How do you grip a protein surface where acidic and basic side chains sit side by side? The site here, on the protein-export chaperone SecB from Enterobacterales, is mostly beta strand, with lysines and arginines interspersed among glutamates and aspartates. Covering such groups strips away their water, and a binder has to repay that cost.

The target sequence is: MKINLLKNKIRSLTLTPETTPVKGKKKNIETVDAKIELNNEVYLNKKNKNLFRVKYRLHVSIPHSVIIEMEYDFDFKAEEEVDETIAQSVTLRSAVPNLVYPYIKVYVEQLMTMSGYGQIPLPFVDFNEHPLPSNTQEN

The binder is an antibody Fv, and it starts as: VH: QVQLVQSGAEVKKPGASVKVSCKAFGYTPFTGKIHWVRQAPGQGLEWVGWIIIGLDKTNYAQKFQGRVTMTRDTSISTAYMELSRLRSDDTAVYYCARSFRRLQAPGEFDYWGQGTMVTVSS VL: DIQMTQSPSSVSASVGDRVTIACRASQSIDDELNWYQQRPGKAPQLLIYAAEWWRSGVPSRFSGSGSGTDFTLTINSLQPEDFATYYCQQMLSYPVTFGGGTKLEIK

Modelled complex:
Amino acid sequence: MKINLLKNKIRSLTLTPETTPVKGKKKNIETVDAKIELNNEVYLNKKNKNLFRVKYRLHVSIPHSVIIEMEYDFDFKAEEEVDETIAQSVTLRSAVPNLVYPYIKVYVEQLMTMSGYGQIPLPFVDFNEHPLPSNTQEN
Amino acid sequence: QVQLVQSGAEVKKPGASVKVSCKAFGYTPFTGKIHWVRQAPGQGLEWVGWIIIGLDKTNYAQKFQGRVTMTRDTSISTAYMELSRLRSDDTAVYYCARSFRRLQAPGEFDYWGQGTMVTVSS
Amino acid sequence: DIQMTQSPSSVSASVGDRVTIACRASQSIDDELNWYQQRPGKAPQLLIYAAEWWRSGVPSRFSGSGSGTDFTLTINSLQPEDFATYYCQQMLSYPVTFGGGTKLEIK
């Protein structure tokens, strides 16, 4: 299904210093890695059934440095009418994140650089090869 | 996916304290806030406060400041609300509800616990 | 603090009717308003996000509209399961505030 990004809007963006010291301590390998969580929720529109909104929720935690949290709404127009089955579709798990993630990646990386936290790259992801999980629970 | 399960009903006398639990399934400590909202019989919804489980950070509504304490146990993904010096007008169903972490704004409550009835009677 | 005023406080209606519930904010909240449905004995559930956006699983007979200070929730062709209490909630600032609720009862 073909989709077009119409607009995007940040609903919240928070940068919080993570200053908890590790007293007299060595780092184990896992404590230096960034922890990144990305999930979404889809919303539909009664006025135009070709429109849908995808909210992305991002949490980035870099130990002893910074926590970044973002809610980012993206509005799309589909060629076909959409219904709630879009939540489990390849459109939502691959196509939409491929369009959206570059916005998120650039924003977070520039925010960190401009805020004095250094250049910490977020990973490149190809959501055609690594689709996001469906919003329906897996377990 | 996200599910919030609360502890069972409580009956308390005036002056006592109550501690209600809210266990999160499918939730990580860094991705949201757990809010507490109460509803007296036949009344509307009243916000009590929130906790961020992963950061142990709290914010209480002015009405409850000094009487409410929110805590957590990250090892079992559980938030707690304790209300002290109970009065009869504290009789209500107490809900936990999730929102995404916003520093200055509440956001939407996308998942709710089933509620815990707390009855305060002499 | 942002006060939320709902009207009416109750509505008596029949299956198949159209009902409109109003919510007014004491100051502009742009589109930062949510609607919840609470069935008797159950927890509230999010119906409408950001004034007009349906949550997945919400029947299409529900619709939201408005911006700024004045918002409405409309239910077209009421069904038996729609008899519940409806709350608006502003999501712009703390403290969290809800409307007083609108109880929808069968006529």
């Amino acid at each position: 299904m073909k989709i077009n990004l119409l607009k995007n809007k940040i609903r919240s963006l928070t940068l919080t210093p993570e200053t908890t010291p590790v007293k007299g301590k060595k780092k184990n390998i896992e404590t230096v890695d960034a922890k990144i969580e990305l999930n979404n929720e889809v919303y539909l529109n009664k006025k135009n059934k070709n429109l849908f909104r995808v909210k992305y929720r991002l949490h980035v935690s870099i130990p002893h440095s910074v926590i970044i949290e973002m809610e980012y709404d993206f509005d799309f127009k589909a060629e076909e009418e959409v219904d709630e089955t879009i939540a489990q579709s390849v459109t939502l798990r691959s196509a939409v994140p491929n369009l959206v993630y570059p916005y998120i990646k650039v924003y977070v990386e520039q925010l960190m650089t401009m805020s004095g936290y250094g250049q910490i790259p977020l990973p490149f992801v190809d959501f055609n090869e690594h689709p996001l999980p469906s919003n329906t629970q897996e377990n | 996916q996200v599910q919030l399960v609360q502890s069972g009903a409580e009956v308390k006398k005036p002056g006592a304290s109550v501690k209600v639990s809210c266990k999160a399934f499918g939730y990580t400590p860094f991705t949201g806030k757990i809010h507490w909202v109460r509803q007296a019989p036949g009344q509307g919804l009243e916000w009590v406060g929130w906790i961020i489980i992963g950061l142990d950070k709290t914010n209480y509504a002015q009405k409850f400041q000094g009487r409410v304490t929110m805590t957590r146990d990250t090892s079992i993904s559980t938030a707690y609300m304790e209300l002290s010096r109970l009065r009869s007008d504290d009789t209500a169903v107490y809900y936990c509800a999730r929102s995404f972490r916003r520093l200055q704004a509440p956001g939407e409550f996308d998942y709710w616990g089933q509620g815990t009835m707390v009855t305060v009677s002499s | 603090d942002i006060q939320m005023t709902q009207s009416p406080s109750s509505v008596s209606a029949s299956v198949g009717d159209r009902v409109t519930i109003a919510c007014r904010a004491s100051q502009s909240i742009d589109d930062e308003l949510n609607w919840y449905q609470q069935r008797p004995g159950k927890a509230p559930q999010l119906l409408i996000y950001a004034a007009e956006w349906w949550r997945s699983g919400v029947p299409s007979r529900f619709s939201g509209s408005g911006s700024g200070t004045d918002f409405t929730l409309t239910i077209n062709s009421l069904q038996p399961e729609d008899f519940a209490t409806y709350y608006c909630q502003q999501m712009l600032s703390y403290p969290v505030t809800f409307g007083g609720g609108t109880k929808l009862e069968i006529k």

Residues are numbered sequentially along each chain, not by an antibody scheme. All the structures and binding outcomes here come from computation, and none is measured. Each step ranks a variant against the current lead, the best design up to that point.

When aspartate in place of heavy Arg98 and tryptophan in place of light Tyr49 are introduced together, the predicted complex is far weaker. Heavy Arg98, in CDR-H3, sits near the target's Arg57, so an acid looks reasonable there. Light Tyr49, in the framework, lies against the target's Tyr43, Lys55 and Asp73 and hydrogen bonds to the latter two. Tryptophan is bulkier and has no hydroxyl, which may be the trouble, but the variant cannot be placed reliably on the target and neither swap is tested alone. Both are dropped.

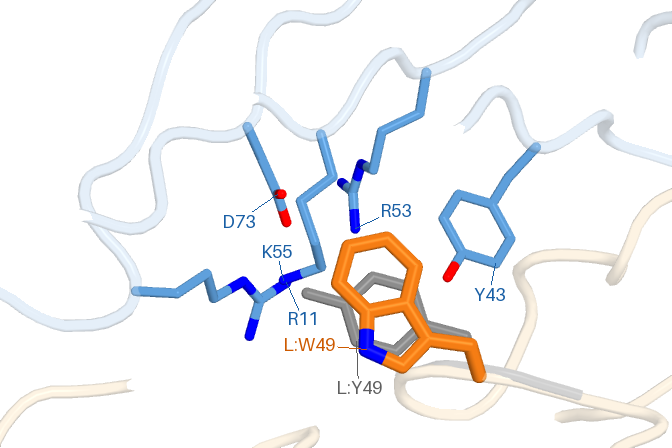
Tryptophan (orange) in place of light Tyr49 (gray), overlaid on the earlier design's pose, with the target's Tyr43, Lys55 and Asp73 in blue. Only one of the repeated predictions is pictured each time, with dashes for its possible hydrogen bonds; the text counts only contacts that most of the models share.

Tyrosine in place of heavy Arg101, in CDR-H3, is expected to lower affinity sharply. The arginine forms a salt bridge with the target's Glu69 and a hydrogen bond with its Thr16. A stiff, neutral ring is plausibly a poor substitute for a flexible cation, though no trustworthy pose emerges to show what it does. The starting design stays.

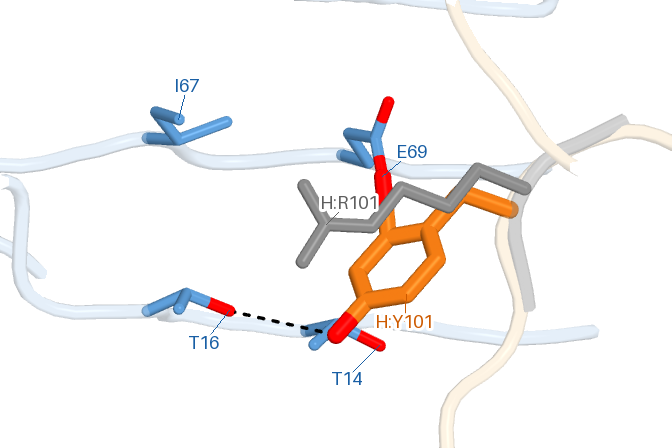
Tyrosine in place of heavy Arg101, near the target's Thr14, Thr16 and Glu69.

Relative to the current lead, leucine in place of light Trp54 makes the modelled interaction much stronger. This CDR-L2 tryptophan rests against the target's Leu44, Asn45 and Lys46, while its backbone hydrogen bonds to that of Leu44. Leucine gives up the packing and keeps the backbone bond. The contacts alone don't explain the gain, though a smaller side chain may let the two backbones meet more comfortably. Leucine is carried forward.

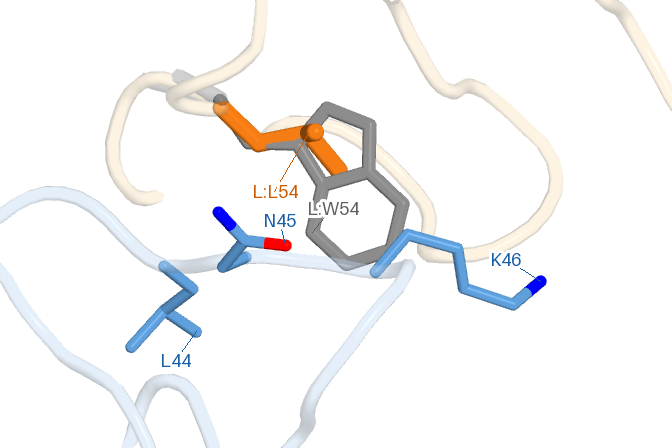
Leucine in place of light Trp54, beside the target's Leu44, Asn45 and Lys46.

Following a swap to serine in place of heavy Asp110, the antibody is predicted to bind far more weakly. This CDR-H3 aspartate makes a salt bridge with the target's Arg57, at the price of sitting near its Glu41. Serine hardly reaches either. The salt bridge appears to be worth much more than relief from the repulsion, so aspartate stays.

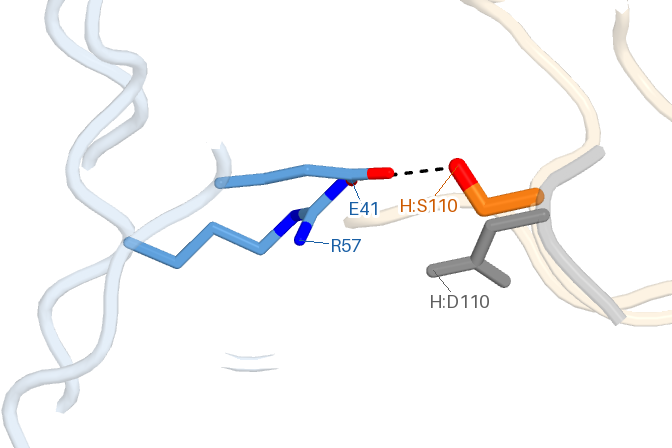
Serine in place of heavy Asp110, with the target's Glu41 and Arg57.

When lysine is introduced in place of heavy Gly54, the computed complex is tighter. Neither residue keeps a consistent contact with the target from this CDR-H2 position, so the interface offers no direct explanation. A less flexible loop or longer-range electrostatics could be responsible. The lysine joins the current lead.

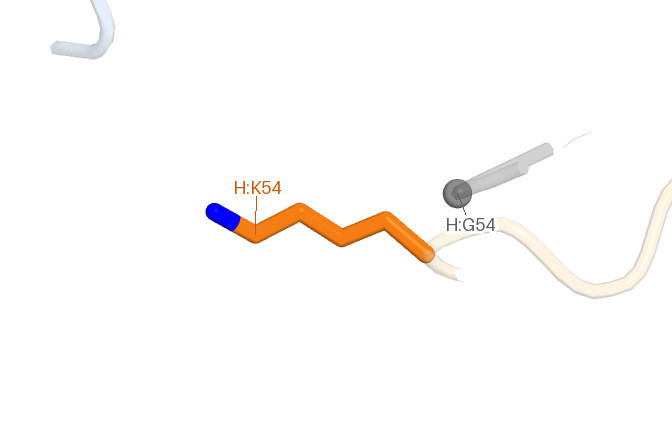
Lysine in place of heavy Gly54, with no target residue close enough to show.

Glutamate in place of light Asp31, in CDR-L1, is expected to lower affinity. The aspartate pairs with the target's Arg11, whereas glutamate finds no lasting partner, and the neighboring salt bridge from light Asp30 to the target's Lys9 disappears too. The charge is unchanged, which suggests that one extra methylene is enough to disturb the local geometry. Aspartate is retained.

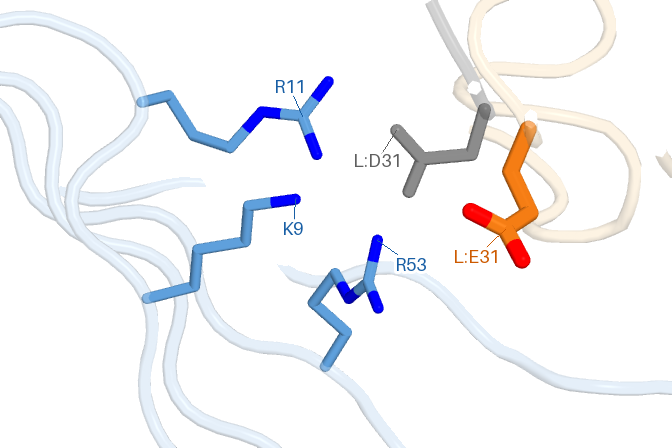
Glutamate in place of light Asp31, with the target's Lys9, Arg11 and Arg53.

Compared with the current lead, leucine in place of heavy Arg101 makes the predicted interaction weaker. Leucine still touches the target's Glu69 and also meets its Thr14, but cannot form the salt bridge. Taken with the tyrosine result, this suggests that the polar patch prefers a long, charged hydrogen bond donor to neutral bulk. Arginine keeps its place.

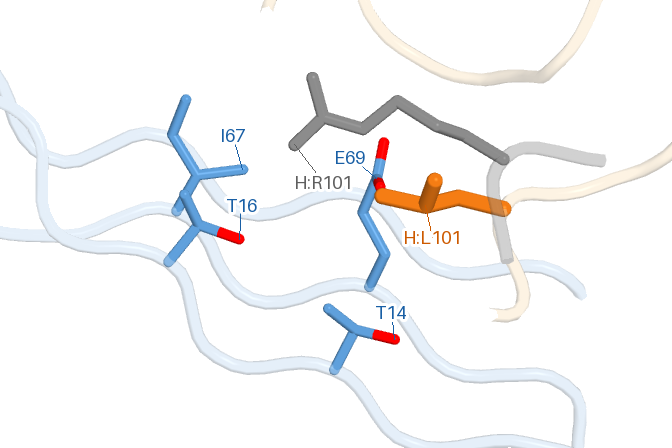
Leucine in place of heavy Arg101, near the target's Thr14, Thr16 and Glu69.

With aspartate in place of heavy Pro29 and proline in place of heavy Leu103, the antibody is expected to bind more weakly. Heavy Pro29, in CDR-H1, leans on the target's Glu37, while aspartate only grazes that residue and His59, perhaps because the two acids repel. In CDR-H3, the new proline contacts the target's Thr14 as leucine does. This step cannot divide the loss between the swaps, and neither is kept.

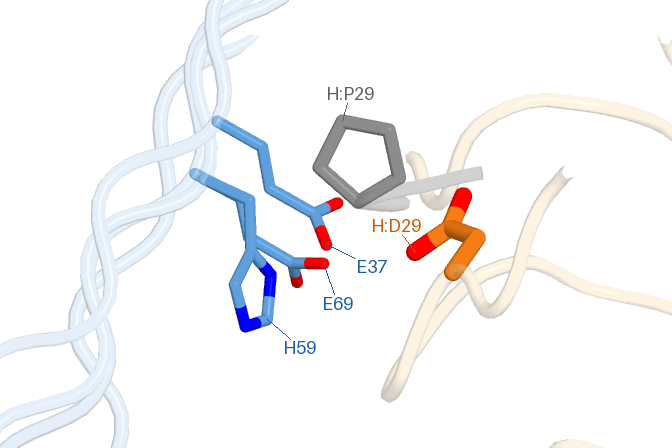
Aspartate in place of heavy Pro29, with the old binder overlaid on the new pose near the target's Glu37, His59 and Glu69.

When proline in place of heavy Leu103 is introduced alone, the modelled complex is again weaker. Contact with the target's Thr14 survives, so the cost may lie in how proline constrains the loop. This swap could therefore account for at least part of the previous loss. The current lead is unchanged.

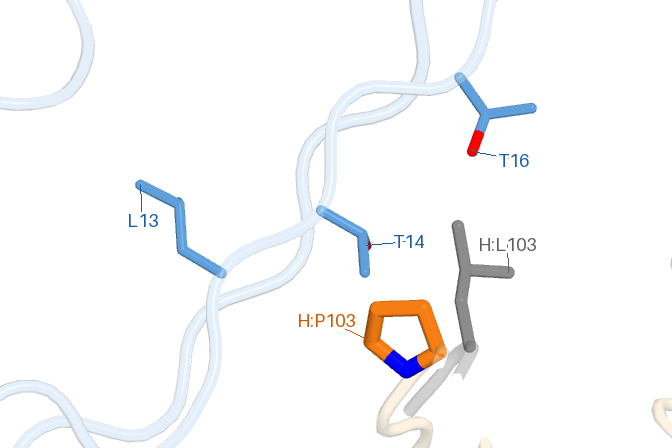
Proline in place of heavy Leu103, beside the target's Leu13, Thr14 and Thr16.

Glycine in place of light Arg55, in CDR-L2, is expected to reduce affinity. The arginine does two jobs, pairing with the target's Glu41 and lying against its Tyr43. Glycine has no side chain for either and barely brushes the tyrosine. Heavy Glu108 also ends up near the target's Glu41, an unfavorable pairing, although heavy Arg102 is no longer close to the target's Lys55. The losses seem to dominate, and arginine stays.

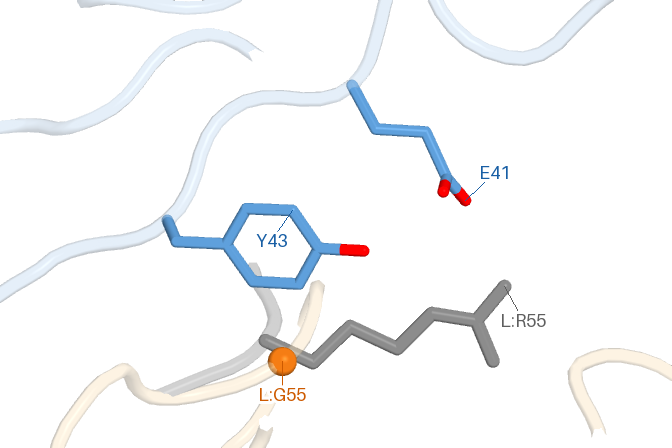
Glycine in place of light Arg55, with the target's Glu41 and Tyr43.

Relative to the current lead, aspartate in place of heavy Arg102 plus tyrosine in place of light Leu54 makes the computed interaction far weaker. Aspartate gains a backbone hydrogen bond to the target's Ser12 but forfeits arginine's salt bridge with its Glu71. Nearby, heavy Phe100 loses the target's Met70, and heavy Arg101 its bridge to Glu69. Tyrosine keeps the backbone bond to the target's Leu44 and restores the packing seen with the less favorable tryptophan. Either swap could be costly, and both are discarded.

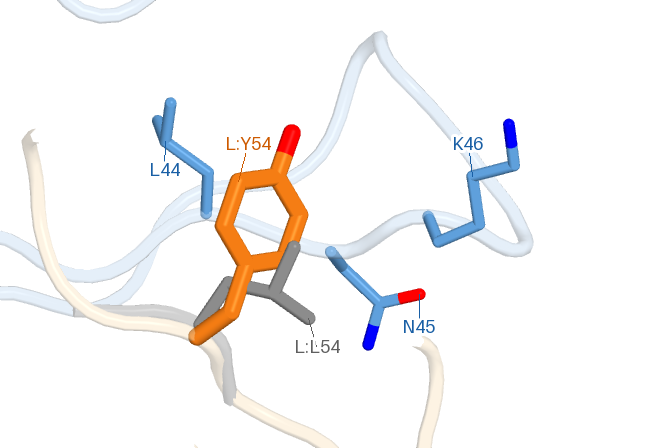
Tyrosine in place of light Leu54, beside the target's Leu44, Asn45 and Lys46.

Following swaps to arginine in place of heavy Phe100 and tryptophan in place of light Asp31, predicted binding is much weaker. The phenylalanine spreads across the target's Arg57, Glu69, Met70 and Glu71, a reminder that charged side chains have carbon stems on which a ring can rest. Arginine would add a charge beside Arg57, and tryptophan cannot replace the salt bridge to the target's Arg11. With no dependable pose, these remain guesses. Neither swap goes forward.

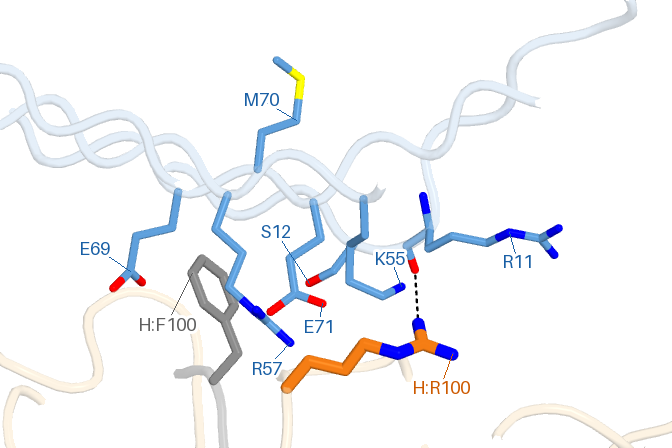
Arginine in place of heavy Phe100, among the target's Arg57, Glu69, Met70 and Glu71.

When arginine in place of heavy Pro29 and glutamate in place of light Asp31 are introduced, the predicted complex is weaker. Arginine loses proline's contact with the target's Glu37 and settles on nothing else. Glutamate does reach the target's Arg11 this time, so it need not always break that bridge. Meanwhile heavy Arg101 shifts from the target's Glu69 to Glu71, approaches the like-charged Arg11, and takes over the Ser12 contact from heavy Arg102. The cause is not isolated, and the current lead stands.

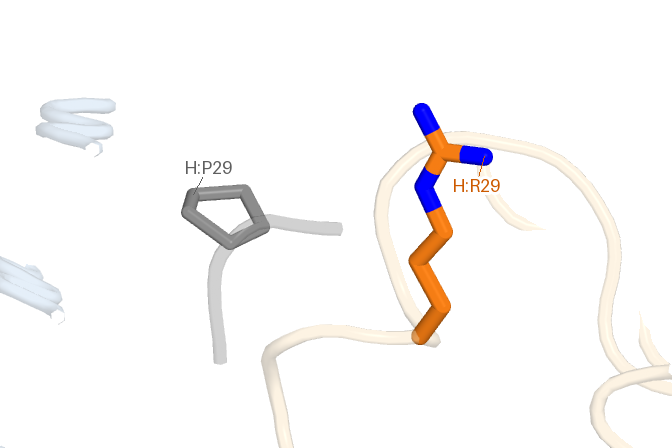
Arginine in place of heavy Pro29, with the old binder overlaid on the new pose and no target residue near enough to show.

Tyrosine in place of heavy Gly32, together with asparagine in place of heavy Leu103, is expected to raise affinity. Where glycine has no regular partner, tyrosine hydrogen bonds to the target's Arg57. More of CDR-H1 engages as well, with new hydrogen bonds from heavy Pro29 to the target's His59, by way of backbone, and from heavy Thr31 to its Glu69. Asparagine largely lets go of the target's Thr14, and heavy Arg101 loses its bridge to Glu69. A better seated CDR-H1 is a plausible explanation, but the gain belongs to the pair, and both are kept.

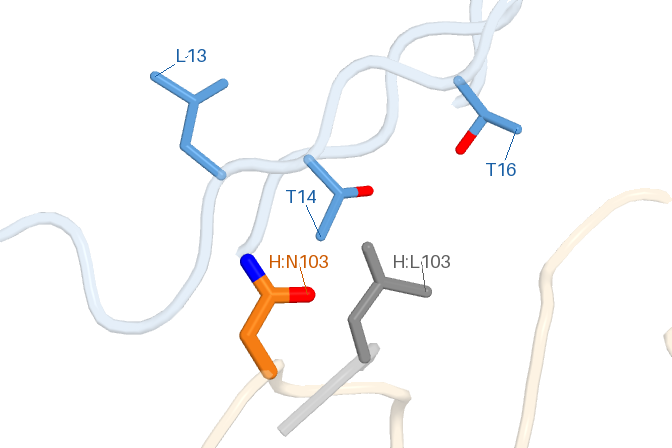
Asparagine in place of heavy Leu103, near the target's Leu13, Thr14 and Thr16.

Against this new lead, proline in place of heavy Asn103 leaves the modelled interaction about as strong as before. Proline rests on the target's Thr14, which asparagine only skims, yet the added contact brings no clear benefit. Asparagine stays.

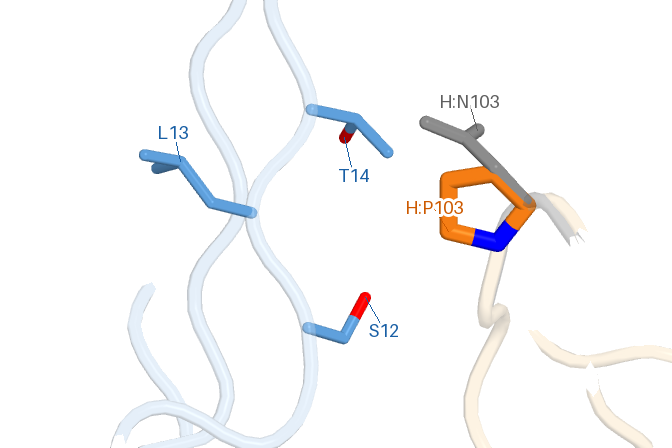
Proline in place of heavy Asn103, beside the target's Ser12, Leu13 and Thr14.

The best design overall carries light Leu54 and heavy Tyr32, Lys54 and Asn103. Its interface is modelled with confidence, and it is predicted to bind far more strongly than the start.

Its sequence is: VH: QVQLVQSGAEVKKPGASVKVSCKAFGYTPFTYKIHWVRQAPGQGLEWVGWIIIKLDKTNYAQKFQGRVTMTRDTSISTAYMELSRLRSDDTAVYYCARSFRRNQAPGEFDYWGQGTMVTVSS VL: DIQMTQSPSSVSASVGDRVTIACRASQSIDDELNWYQQRPGKAPQLLIYAAEWLRSGVPSRFSGSGSGTDFTLTINSLQPEDFATYYCQQMLSYPVTFGGGTKLEIK

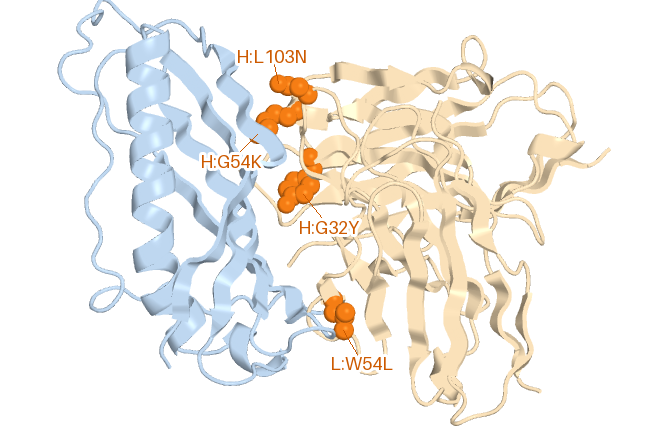
The whole final complex, with the target in pale blue, the binder in pale orange and the side chains that differ from the start as orange spheres.

So what does SecB want here? The predictions favor matched charges arranged around a few aromatic rings. On the heavy chain, that means an acid at 110 for the target's Arg57, and arginine over leucine or tyrosine at 101, where it ends up hydrogen bonding to the target's Ser12 and Thr16. On the light chain, it means a short acid at 31 for the target's Arg11, arginine at 55 for its Glu41 and Tyr43, and leucine over tryptophan at 54, where the backbones meet. Away from direct contact, lysine is favored over glycine at heavy 54.

Heavy Pro29, Tyr32, Phe100 and Arg102 and light Tyr49 also carry the modelled interface, though they are tested only in paired swaps. Heavy Phe30 and light Trp53 pack broadly, and heavy Glu108 bridges to the target's Lys55 and Arg57, but these are never varied. The predictions argue against removing a charged partner with nothing in return, treating aspartate and glutamate as interchangeable, or adding bulk just to touch more of the target.